Biochemist: The target is a DUF971 domain-containing protein from a Chloroflexota bacterium.

Target sequence: MCAPCLHGASEIVGATHMTETSPASTPTDIEMDTRGRRLRFVWADGRRSDYDWEYLRWRCPCATCSGEGEFAGELKDRTELQPEEIEMVDIELVGRYAVKPIWRNGHDTGLYTFRNLRALAEMDNLLS

Starting binder: QIYTLEFIKKDGEVKRIKIYLEEDEEEVEKLIEYLKKKYKDLIKDYDIYLTYTKGDKEIRVKIN

Computed backbone of the complex, before any changes:
Amino acid sequence: MCAPCLHGASEIVGATHMTETSPASTPTDIEMDTRGRRLRFVWADGRRSDYDWEYLRWRCPCATCSGEGEFAGELKDRTELQPEEIEMVDIELVGRYAVKPIWRNGHDTGLYTFRNLRALAEMDNLLS
Amino acid sequence: QIYTLEFIKKDGEVKRIKIYLEEDEEEVEKLIEYLKKKYKDLIKDYDIYLTYTKGDKEIRVKIN
């Protein structure tokens, strides 16, 4: 049981959130659609968002993928991802504020906060 | 088979998060024990339920 966690979900007061959690960034449903290769959310404000697995993988926020400081991140110069890098095999709820996808190649360090997911959906027109 | 995992907040405001899991399951009891361990840190904030179908019946089990 020391393996990576398989699944999770939460609605969170990002804790000690010095900021309020709004209905727009509070999920009520999270679905991993394996046939469609989508991760889908229903938010407390009634809106829905739908994320392609590869879309999320390219936008992984972890330091290895996206960089920190002078490190540019491993994905900066990539032009494509391998199949095992974009196969989502599980998701894990983290606290009350994020989900963590677990990928077939073992990558599991990306914490996608609900606020970030909602912001991505607004920015890239993924809401319906 | 699709399983629904529900996290229901204990704090008086009815908020829930549902996660839909697709598993090839042989023994539900093993899945339940696994989920209890995976989410042991969330049981103080949530009541957690697993819902699944056995035959023609829908079964809902509290796992914490």

Structural biologist: Every structure and binding outcome here is a prediction, with no affinity measurement behind it.

Biochemist: The first step is I17F, in the binder's second strand. What happens?

Structural biologist: It is predicted to impair binding. Neither the starting design, our template, nor this bulkier variant has a reliable placement on the target, so contacts cannot say why.

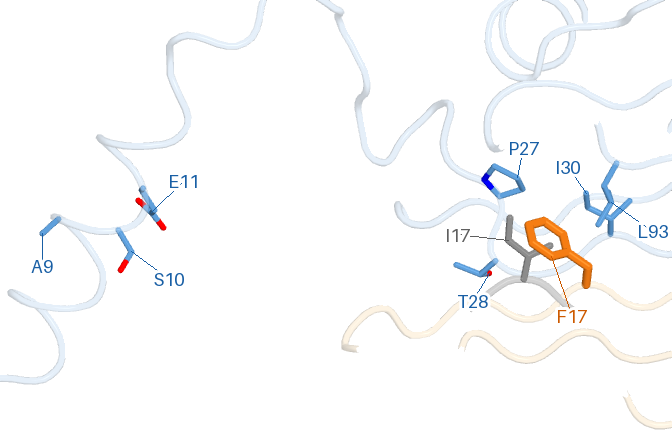
I17F near target Pro27, Ile30 and Leu93, with the old side chain gray, the new one orange and target residues blue. These views use one predicted model apiece and draw its polar contacts as dashes; a bond that most other predictions lack is treated as absent in the text.

Biochemist: What about Y39A, in the binder's helix?

Structural biologist: This is predicted to impair binding too. Alanine removes an aromatic ring, but with both poses uncertain, I cannot name a lost contact.

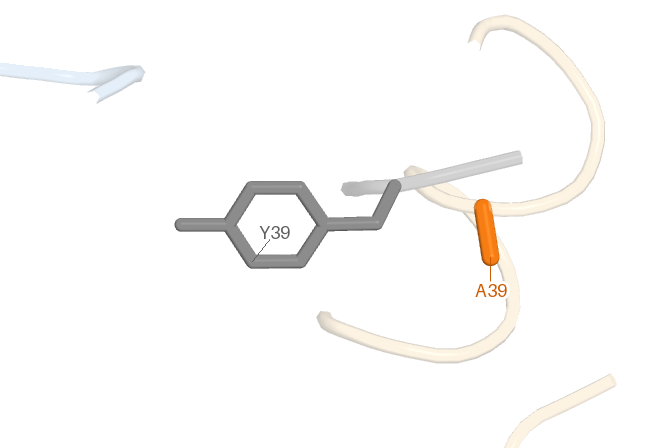
Y39A, with no target residue close enough to draw.

Biochemist: And Y46F, in the third strand?

Structural biologist: Predicted binding is essentially unchanged. Only a hydroxyl goes, and the binder still has no dependable pose. The template stays.

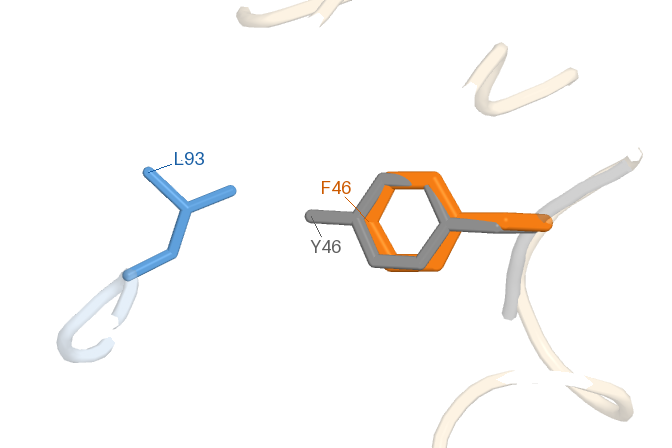
Y46F beside target Leu93.

Biochemist: What does Y34L/Y39L do in the helix?

Structural biologist: The pair is predicted to impair binding. Both rings become aliphatic side chains, but the placement remains unresolved, and I cannot separate their effects.

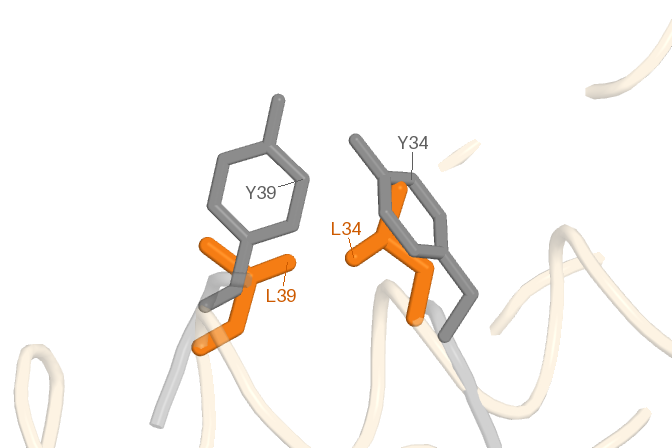
Y34L/Y39L, with no target residue within drawing range.

Biochemist: How does Y46K fare?

Structural biologist: The mutation is predicted to impair binding. Since phenylalanine is tolerated here, the ring may matter, or a positive charge may be unwelcome. There is no trustworthy pose to settle it.

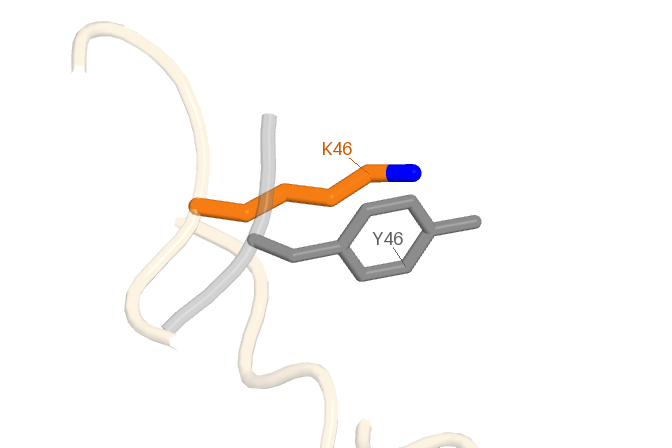
Y46K, without any target residue near enough to show.

Biochemist: And K38Y, back in the helix?

Structural biologist: Trading that charge for a ring is predicted to impair binding. The docking is still too uncertain to explain it, and we keep the starting design.

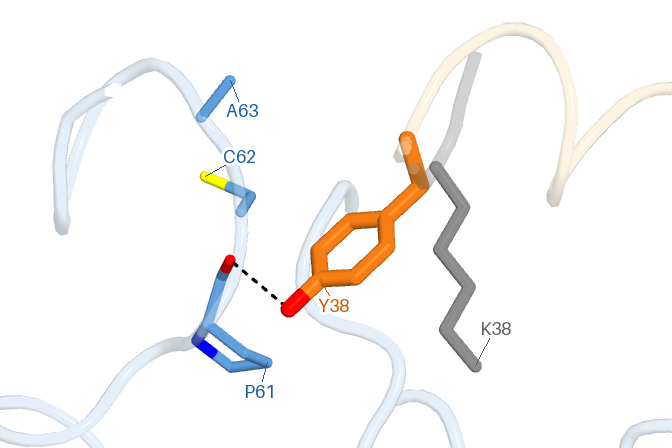
K38Y with target Pro61, Cys62 and Ala63.

Biochemist: What about K9E, in the first strand?

Structural biologist: It is predicted to improve binding greatly. A credible pose appears, with binder Glu9 lying against target Arg96 and forming a salt bridge. Lysine would probably repel that arginine, whereas glutamate complements it. This becomes the template.

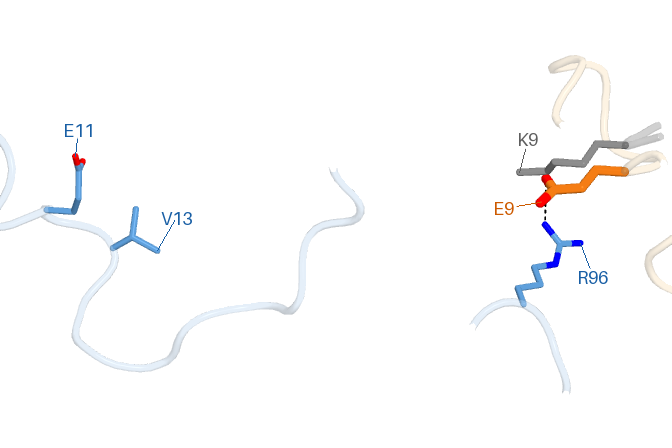
K9E with target Glu11, Val13 and Arg96.

Biochemist: Next is V14E, in a binder loop.

Structural biologist: That is predicted to improve binding, so the template now carries K9E/V14E. Neither valine nor glutamate touches the target consistently, which leaves the gain unexplained by contacts. Glutamate may simply suit a loop exposed to water.

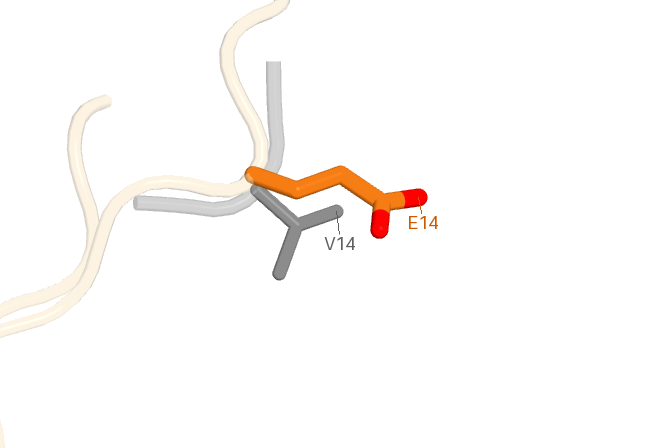
V14E, with no target residue close enough to draw.

Biochemist: And its neighbour, K15P?

Structural biologist: Predicted binding stays about level. Neither residue makes a lasting target contact. Elsewhere, binder Tyr20 gains a backbone hydrogen bond with target Met32, and binder Asp45 settles against target Arg96. Binder Tyr46, however, loses its packing with target Leu93 and its hydrogen bond to the Gly95 backbone. These shifts may cancel, and the template keeps lysine.

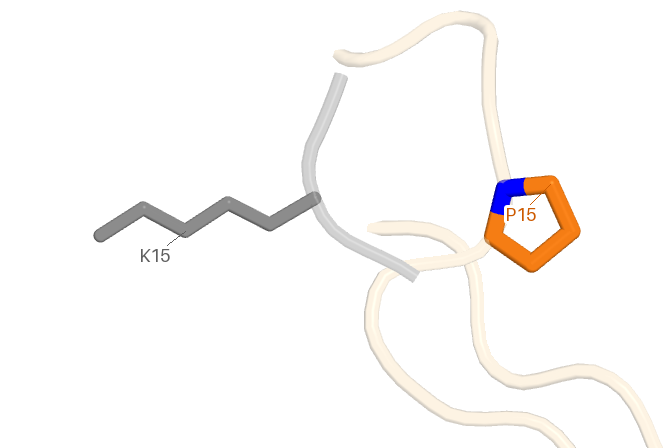
K15P, with no target residue in drawing range.

Biochemist: What does K18E do in the second strand?

Structural biologist: This charge reversal is predicted to impair binding. The backbone hydrogen bonds to target Thr28 and Ile30 survive, but the new carboxylate sits near target Asp29. Repulsion is the likely cost, so Lys18 stays.

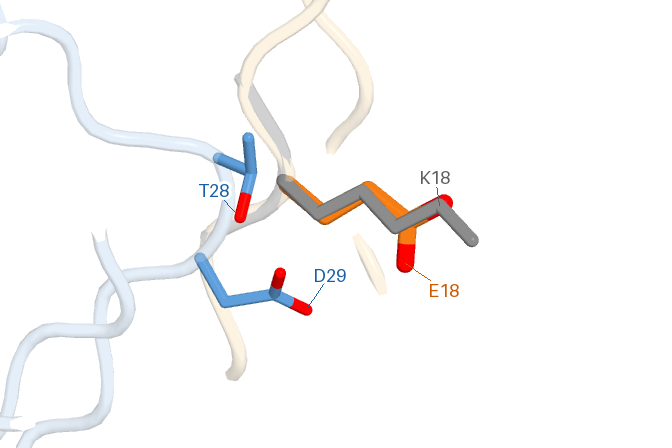
K18E beside target Thr28 and Asp29.

Biochemist: How does I17F fare on the current template?

Structural biologist: It is predicted to impair binding severely. Binder Ile17 nestles against target Pro27, Ile30, Leu93 and Phe114, and with phenylalanine the binder no longer has a reliable pose. I infer that the rigid ring is too bulky for this hydrophobic patch.

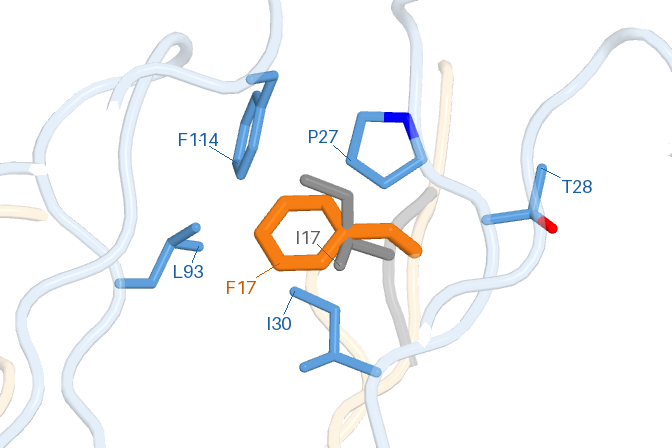
I17F among target Pro27, Thr28, Ile30, Leu93 and Phe114.

Biochemist: And I17L/K38R, in the second strand and the helix?

Structural biologist: Together they are predicted to improve binding, and both join the template. Binder Leu17 keeps target Pro27, Ile30 and Leu93, loses Phe114, and adds Thr28 and Asp29. Binder Arg38 does what lysine does: it forms a salt bridge with target Asp90, hydrogen-bonds to the Ile91 backbone and rests against Glu92.

Biochemist: Which mutation is responsible?

Structural biologist: I cannot tell. Leucine offers a different shape without extra bulk, and arginine offers more hydrogen-bond donors. Target Met32 also gains a backbone hydrogen bond with binder Tyr20 and packing from binder Leu21, while binder Tyr34 loses its hydrogen bond to target Asp90.

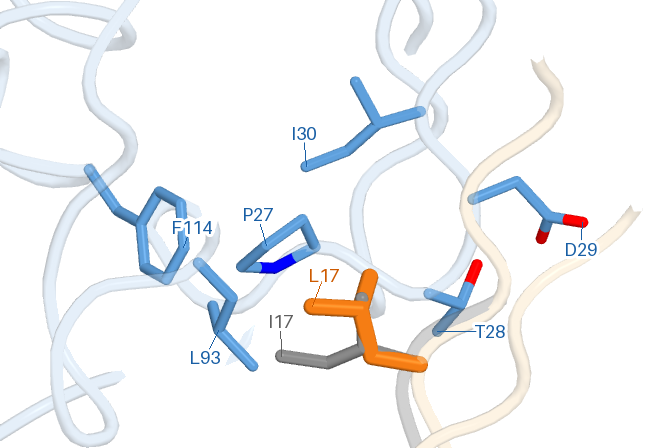
I17L with target Pro27, Thr28, Asp29, Ile30, Leu93 and Phe114.

Biochemist: What about K15P/E22G, in the loop and second strand?

Structural biologist: The combination is predicted to impair binding sharply. The binder adopts a different pose, with its Pro15 against target Pro27, Thr28, Ile30 and Leu93, the patch Leu17 occupies in the template. Binder Glu22 touches and hydrogen-bonds to target Thr34, but glycine makes no stable contact. This step alone cannot divide the blame.

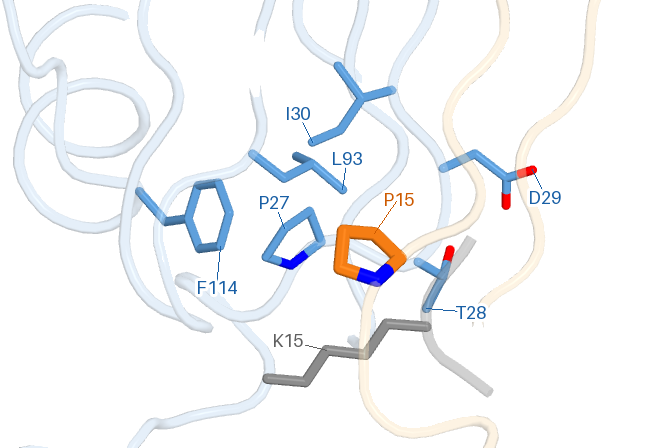
K15P in the double mutant, with target Pro27, Thr28, Ile30 and Leu93.

Biochemist: And K15P by itself on this template?

Structural biologist: Here it is predicted to impair binding greatly. Like lysine, the proline has no persistent target contact, yet binder Leu17, Tyr39 and Tyr46 lose their packing with target Asp29, Glu92 and Leu93, respectively. Proline restricts the backbone, perhaps in a way the earlier template accommodates and the one with I17L/K38R does not.

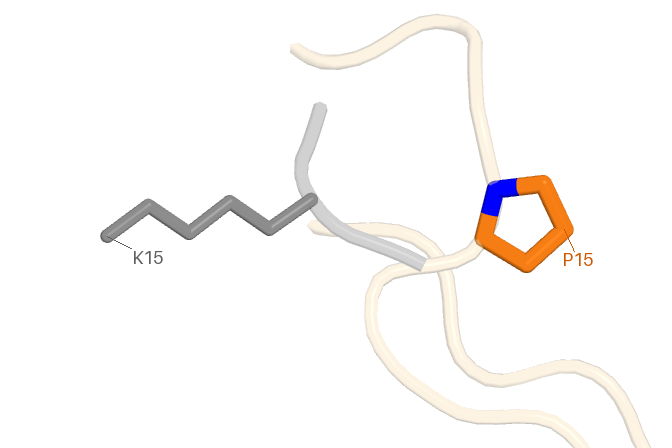
K15P alone, with no target residue near enough to show.

Biochemist: How about Y20R, in the second strand?

Structural biologist: It leaves predicted binding much the same. Binder Tyr20 lies against target Asp29 and Glu31 and hydrogen-bonds to Asp29. Arginine gives up Asp29 but stays against Glu31, forming a salt bridge there, and the backbone bonds to target Ile30 and Met32 persist. That looks like an even trade, and tyrosine stays.

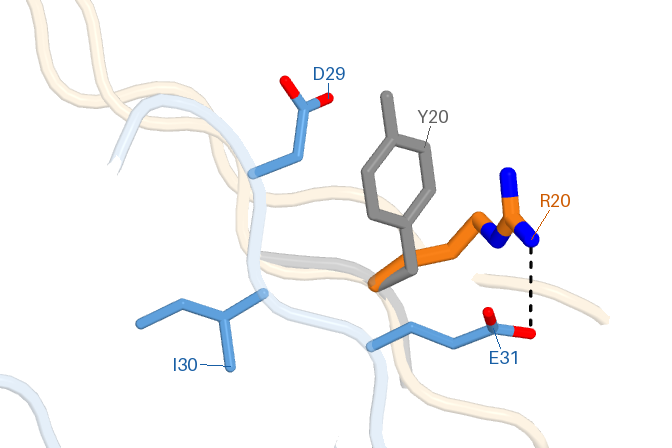
Y20R with target Asp29, Ile30 and Glu31.

Biochemist: And E22G by itself?

Structural biologist: It is predicted to impair binding heavily. Glycine removes a like charge near target Asp33, but it also loses the hydrogen bond and packing with Thr34, and the pose shifts. Its flexibility may loosen the strand as well. So either half of K15P/E22G is enough for a large predicted loss.

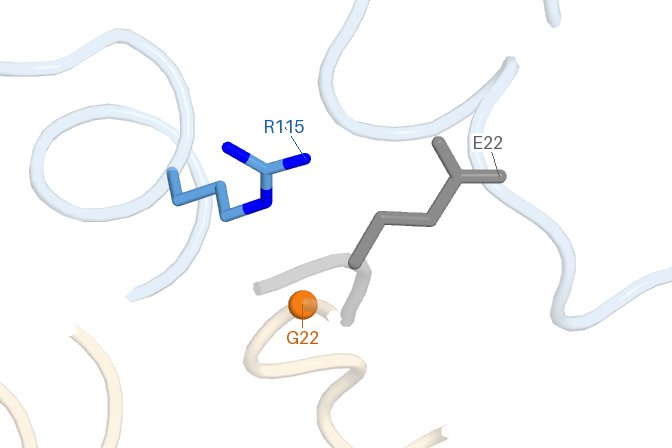
E22G with target Arg115.

Biochemist: Which design comes out best overall?

Structural biologist: The one carrying K9E/V14E/I17L/K38R, which has a confidently modelled interface and is predicted to bind far better than the start.

Final binder: QIYTLEFIEKDGEEKRLKIYLEEDEEEVEKLIEYLKKRYKDLIKDYDIYLTYTKGDKEIRVKIN

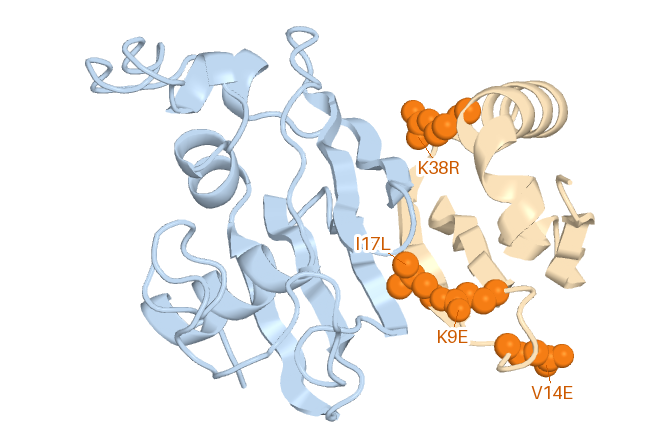
The whole final complex, with the target pale blue, the binder pale orange and side chains that differ from the start as orange spheres.

Biochemist: So what does this target want from a binder?

Structural biologist: The predictions favor a strand that pairs backbone to backbone with target Thr28, Ile30 and Met32, through binder positions 18 and 20. Alongside it, binder Leu17, Ile19 and Leu21 cover a hydrophobic surface that includes target Ile30, Met32, Ile91 and Leu93. Binder Phe7, Tyr39, Leu42 and Tyr46 also gather around that Leu93, and the two tyrosines hydrogen-bond to the target backbone.

Charges should complement their neighbours. Target Arg96 pairs with binder Glu9, Asp11 and Asp45, while target Asp90 pairs with a basic residue at binder position 38. Elsewhere on the binder, the predictions accept tyrosine or arginine at 20, favor glutamate over valine at 14, and favor keeping Glu22 against target Thr34.

They argue against lysine at binder position 9, phenylalanine at 17, an acid at 18, glycine at 22 and, in the final design, proline at 15. Replacing Tyr39 with alanine, putting tyrosine at 38 or putting lysine at 46 also looks unfavorable, though that evidence comes from designs without a reliable pose.